The starting design was a nanobody set against the 50S ribosomal protein L7ae from Tumebacillus, with its binding loops resting on a helix and a neighbouring strand. Every structure and every verdict on binding here was computed, not measured.

Target: MNDGRIYNLLGLAMRAGALTAGNDACMSSVRSGKAALAVIASDTGGNAKKKYADKCKHYGVPLVELGTKDSLGHAVGKAQNAILVLTDRGFAHRILQLTGENIGGEAH

Starting nanobody: QVQLVESGGGLVQAEGSLRLSCLVSGDTSNFIFIGWYRQAPGKQREFVARIYALGIIEYADSVRGRFTISKDNSKKTLYLQMGSLQPEDTAVYYCRLVSLRSYWGQGTQVTVSS

Predicted complex (target, then binder):
């Protein structure tokens, strides 16, 4: 489950301008169709998780639960961060691939 | 909890076709991918095809061009359309969904005769 490659890739996406952090900016990105993938920290409160799940479902944006507020914050140069949006489909797909490998325990 | 139930397996002649179905029930809101795996007698289970949450599709090299994976969200069903079947495609085929954990179906037998 803990894969440093995922967090390094989040940092690269931020530096490439392909990642949005923060509640208002992420919600705007989901509503506008710019979001390719939303990432929410596992320790985010239940009301916030439900809010993003409902919005992502409505706007057709995939949402995955990954890491903690601390680990997502660290990856993007912050103390904490509950929600991220990837706006580039290439970075988003790479995140999904690496996450699936960790959970599945497979190279495919 | 997620439950996966495969169907559509059977006996088919070489060069024939089959369509497998996988009915998905439960909460799938956070899935990463859903797909098909297979296990031939005496071999390890191997990847066949998968659809990621973004809709990007991947195939094993051995089935590329012959098999097509698709899903129908309204029916909560994943499909595998298998064409140009050969005896080496004989296996138990499993549906798999990966989210926070991995879920597997019970499998459906596909037997390709020459």
């Amino acid at each position: 489950m803990n894969d440093g490659r995922i967090y390094n890739l989040l940092g690269l996406a931020m530096r490439a301008g392909a990642l949005t952090a923060g509640n208002d900016a992420c919600m705007s990105s989901v509503r506008s169709g710019k979001a390719a993938l939303a990432v929410i920290a596992s320790d985010t409160g239940g009301n916030a998780k439900k809010k993003y799940a409902d919005k992502c479902k409505h706007y057709g944006v995939p949402l995955v639960e990954l890491g903690t507020k601390d680990s997502l914050g660290h990856a993007v140069g912050k103390a904490q961060n509950a929600i991220l949006v990837l706006t580039d489909r290439g970075f988003a797909h790479r995140i999904l691939q690496l996450t699936g490998e960790n959970i599945g325990g497979e190279a495919h | 909890q997620v439950q996966l139930v495969e169907s559509g397996g059977g006996l088919v002649q070489a060069e024939g076709s089959l369509r497998l179905s996988c009915l998905v029930s439960g909460d799938t809101s956070n899935f990463i991918f859903i797909g098909w795996y297979r296990q031939a007698p005496g071999k390890q289970r191997e990847f066949v095809a998968r659809i990621y949450a973004l809709g990007i599709i991947e195939y094993a090299d051995s089935v590329r061009g012959r098999f097509t994976i698709s899903k129908d969200n309204s029916k909560k069903t994943l499909y595998l359309q298998m064409g140009s079947l050969q005896p080496e495609d004989t296996a138990v085929y499993y549906c798999r969904l990966v989210s926070l954990r991995s879920y597997w179906g019970q499998g459906t037998q596909v037997t390709v005769s020459s």

Residues are numbered sequentially along each chain, not by an antibody scheme. The binder's CDR2 met the target helix around His93 and Leu96, while CDR1 lay between that helix and the strand carrying Val64. CDR3 reached the target's Glu65 and Ile103, and framework residues touched its C-terminal tail. Each step swapped one binder residue in the baseline, the best design up to that point.

## Step 1: R101G

R101G was predicted to weaken binding, and the baseline stood. In CDR3, arginine and glycine alike only grazed the target's Ile103, so contacts do not explain the loss. Glycine may have left the loop too flexible.

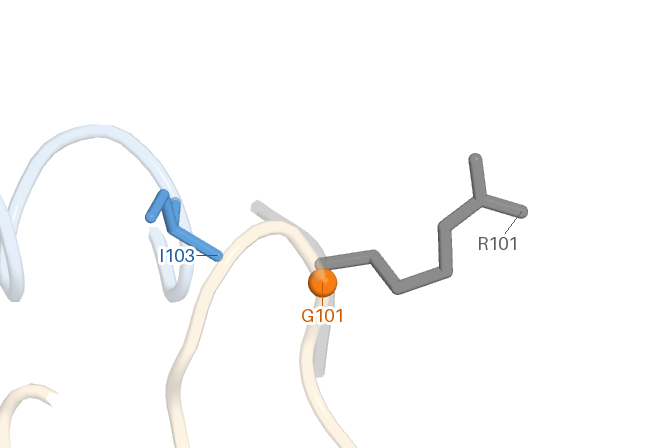
R101G beside the target's Ile103, with the old side chain gray, the new one orange and target residues blue, as in all close-ups. Here and below, any dashes link polar atoms that lie close in one sampled model; only those that persist from model to model count as bonds in the text.

## Step 2: L54I

With L54I, the modelled interface improved, and the swap was carried forward. This CDR2 position kept its contacts with the target's Pro62, Ala92, His93 and Leu96 and added a backbone hydrogen bond to Arg89. The binder's Glu58 also gained a hydrogen bond to His93. Isoleucine is as hydrophobic as leucine but branches nearer the backbone, which may have seated the loop better.

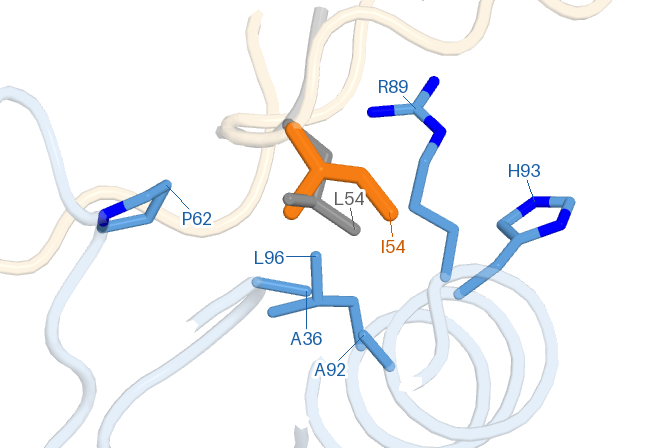
L54I among the target's Pro62, Arg89, Ala92, His93 and Leu96.

## Step 3: N30E

N30E was predicted to destabilize the complex severely and was dropped. Asn30, in CDR1, had brushed the target's Leu63 and Val64. The variant could not be placed reliably, so any reason is a guess, but a negative charge would be an awkward neighbour for those hydrophobic residues and the nearby Glu65.

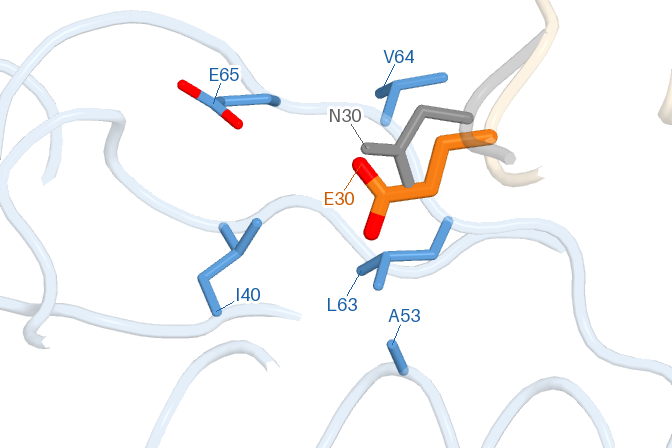
N30E laid onto the baseline's pose, near the target's Leu63, Val64 and Glu65.

## Step 4: N30F

N30F was predicted to strengthen binding and joined the baseline. Where asparagine had hardly reached the target strand, phenylalanine lay against Leu63, Val64 and Glu65. A broad, nonpolar ring probably suits this stretch because it can cover surface that a short polar side chain leaves open.

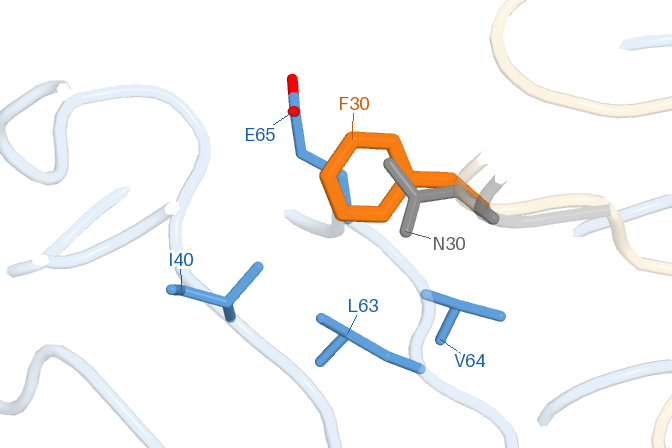
N30F with the target's Ile40, Leu63, Val64 and Glu65.

## Step 5: I32E

After I32E, the modelled interface deteriorated sharply, and isoleucine stayed. It had sat in CDR1 against the target's Leu96, Thr99 and Gly100. Glutamate touched Val64, Leu96 and Thr99, while the binder's Phe33 picked up Gly100. The likely cost was taking a charged group out of water and placing it in largely nonpolar surroundings.

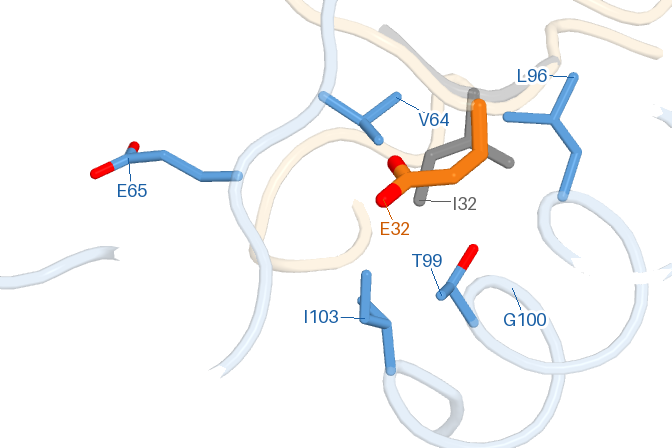
I32E near the target's Val64, Leu96, Thr99 and Gly100.

## Step 6: I56V

I56V left predicted binding essentially unchanged, so the baseline was retained. Either side chain at this CDR2 position rested on the target's His93, and the binder's Phe33 gained contact with Gly100. Isoleucine's extra carbon apparently contributed little.

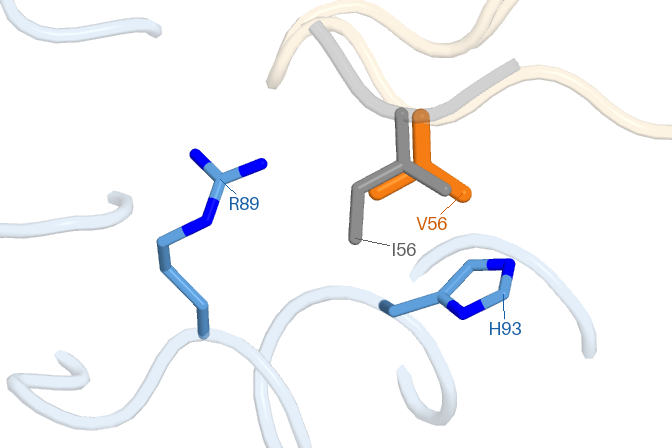
I56V beside the target's Arg89 and His93.

## Step 7: F30T

The F30T variant was predicted to bind more weakly and was set aside. Threonine still met the target's Leu63 and Val64 but no longer Glu65, and the binder's Ala53 lost its contact with Pro62. The smaller, more polar side chain probably covered too little of the strand.

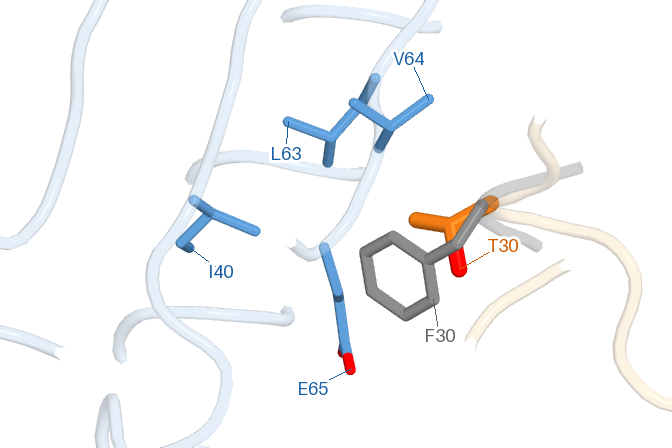
F30T against the target's Ile40, Leu63, Val64 and Glu65.

## Step 8: Y52R

Y52R was predicted to weaken binding greatly, and the baseline held. The CDR2 tyrosine had lain across the target's His93, Leu96 and Gln97. No trustworthy binding arrangement emerged with arginine, whose flexible, charged side chain may be a poor substitute for a flat ring on this helix.

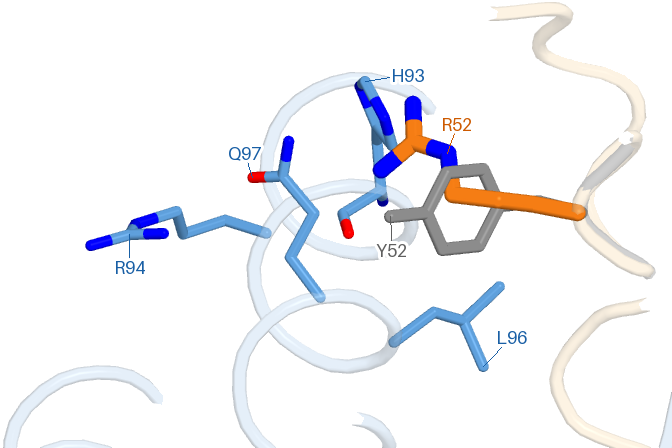
Y52R laid onto the baseline's pose, with the target's His93, Arg94, Leu96 and Gln97.

## Step 9: L100W

L100W made the modelled interface deteriorate markedly and was not kept. Leucine in CDR3 had leaned on the target's Glu65. Tryptophan lost that contact and only skimmed Ile103, and the whole binder shifted, suggesting that the bulky ring did not fit where leucine had.

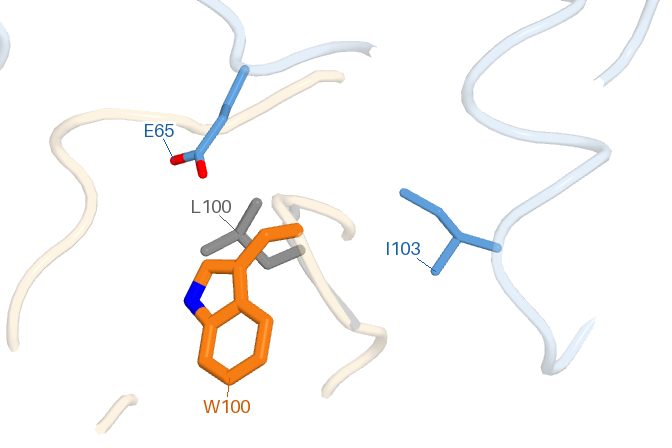
L100W with the target's Glu65 and Ile103.

## Step 10: S102K

S102K made no real difference to predicted binding, and serine stayed. It had scarcely reached the target's Ile103 from CDR3. Lysine touched Ile103 and Glu106, hydrogen-bonded to the Ile103 backbone, and made backbone-to-backbone bonds with Gly105 and Ala107. The binder's Ile32, Tyr103 and Trp104 gained contacts in the same region. Why all this brought no benefit is unclear, though pinning down a possibly mobile tail could cost as much as it returns.

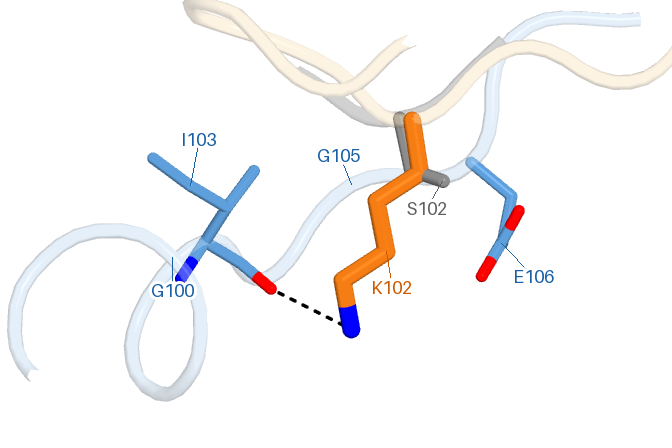
S102K near the target's Gly100, Ile103, Gly105 and Glu106.

## Step 11: I56L

With I56L, the design was predicted to bind more weakly, leaving the baseline as it was. Leucine touched the target's His93 just as isoleucine had, and the binder's Phe33 gained Gly100, so the contacts offer no explanation. Since valine had been tolerated, this position may prefer branching next to the backbone.

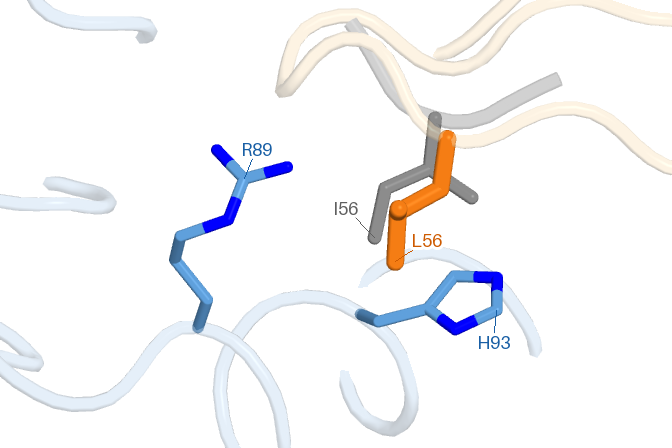
I56L beside the target's Arg89 and His93.

## Step 12: I32V

I32V was predicted to stabilize the complex and became part of the baseline. Valine kept isoleucine's contact with the target's Leu96 but gave up Thr99 and Gly100. The lost contacts do not themselves explain a gain. Perhaps the space is tight, and a smaller hydrophobic side chain let the surrounding loops settle.

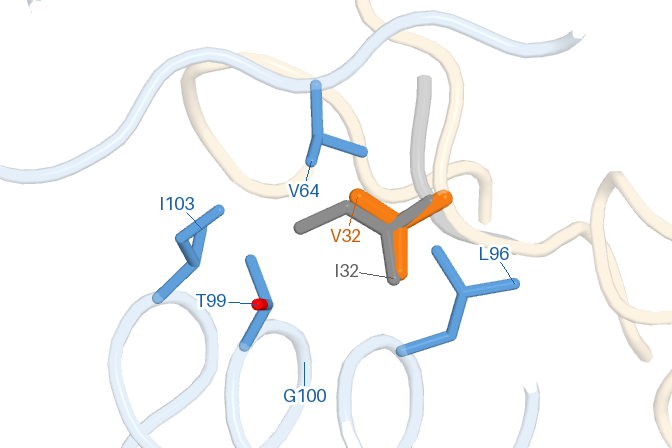
I32V among the target's Val64, Leu96, Thr99 and Gly100.

## Step 13: F30N

F30N, a return to the original residue, was predicted to weaken binding, so phenylalanine remained. In this baseline the ring reached the target's Ile40 as well as Leu63, Val64 and Glu65. Asparagine made only glancing contact with Leu63 and Glu65, again pointing to the value of covering the strand.

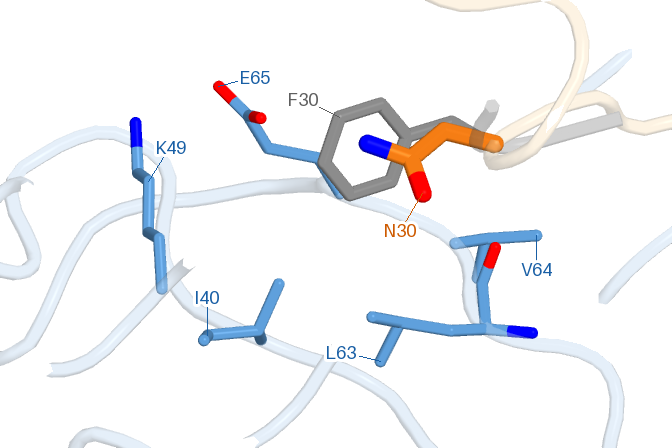
F30N with the target's Ile40, Leu63, Val64 and Glu65.

## Step 14: V32L

Under V32L, the modelled interface deteriorated, and valine was retained. Leucine reached the target's Val64 and Thr99 in addition to Leu96. Elsewhere in the binder, Phe33 met Gly100 and Ser102 hydrogen-bonded to the Gly104 backbone, but Ile54 lost Pro62. This fits the idea of a cramped site where extra bulk disturbs nearby packing.

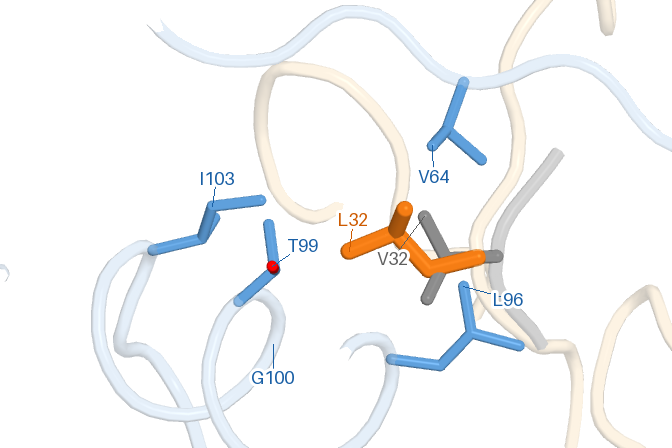
V32L near the target's Val64, Leu96, Thr99 and Gly100.

## Step 15: Y52S

The Y52S variant was predicted to bind far more weakly and was discarded. Serine lost tyrosine's contacts with the target's His93 and Gln97 and only just reached Leu96. The binder's Ala53 gained contact with Leu96, evidently too little to make up for it. Alongside the arginine result, this suggests that the ring itself matters.

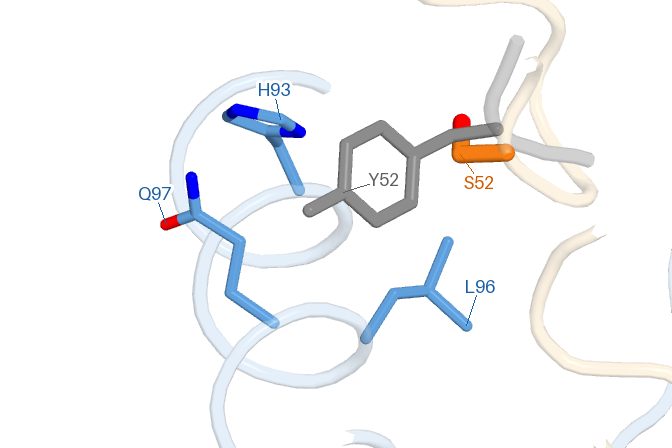
Y52S with the target's His93, Leu96 and Gln97.

## Step 16: A53M

A53M was predicted to destabilize the complex badly, and alanine stayed. Its methyl group, in CDR2, had sat against the target's Pro62. The methionine variant had no dependable modelled position, so crowding by the longer side chain is only a plausible explanation.

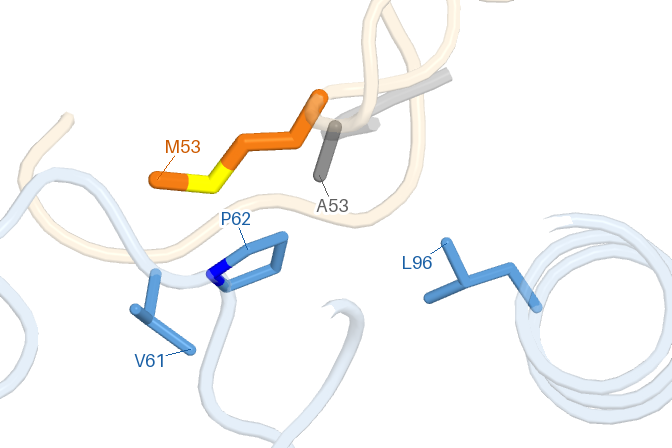
A53M near the target's Val61, Pro62 and Leu96.

## What the predictions favor

The best design overall carried N30F+I32V+L54I. It was predicted to bind much more tightly than the starting nanobody, and its interface was modelled with confidence.

Final nanobody: QVQLVESGGGLVQAEGSLRLSCLVSGDTSFFVFIGWYRQAPGKQREFVARIYAIGIIEYADSVRGRFTISKDNSKKTLYLQMGSLQPEDTAVYYCRLVSLRSYWGQGTQVTVSS

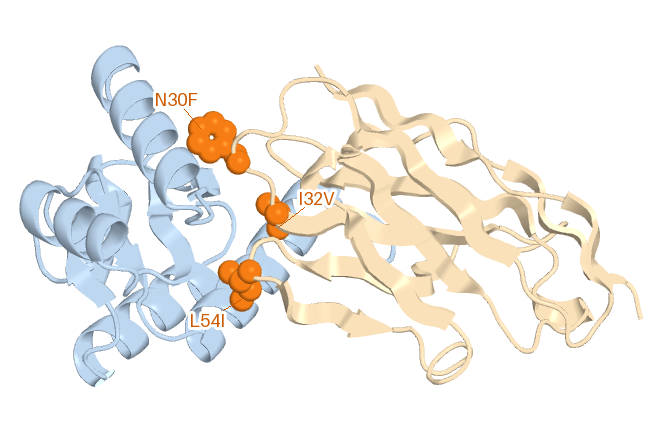
The whole final complex, with the target pale blue, the binder pale orange and the side chains that differ from the start as orange spheres.

The predictions favor a binder that covers two adjoining target surfaces with well-fitted, mostly hydrophobic side chains. On the strand side, they favor a large nonpolar ring at binder position 30, with phenylalanine spanning the target's Ile40, Leu63, Val64 and Glu65. The binder's Leu100 also rests on Glu65, and its small Ala53 on the adjacent Pro62.

On the helix, they favor the binder's aromatic Tyr52 across His93, Leu96 and Gln97, Ile54 between the helix and Pro62, and a compact Val32 against Leu96. Isoleucine or valine serves at binder position 56, beside His93. The binder's Glu58 hydrogen-bonds to His93 and Gln97, and its Val98 touches Ile103, though neither was varied.

The binder changes to avoid, by these predictions, are glutamate at 30 or 32, small polar residues at 30, loss of the ring at 52, extra bulk at 32, 53 or 100, leucine at 56 and glycine at 101. Added contacts with the target's tail brought no predicted gain, and the fit of a side chain seemed to matter more than how many neighbours it touched.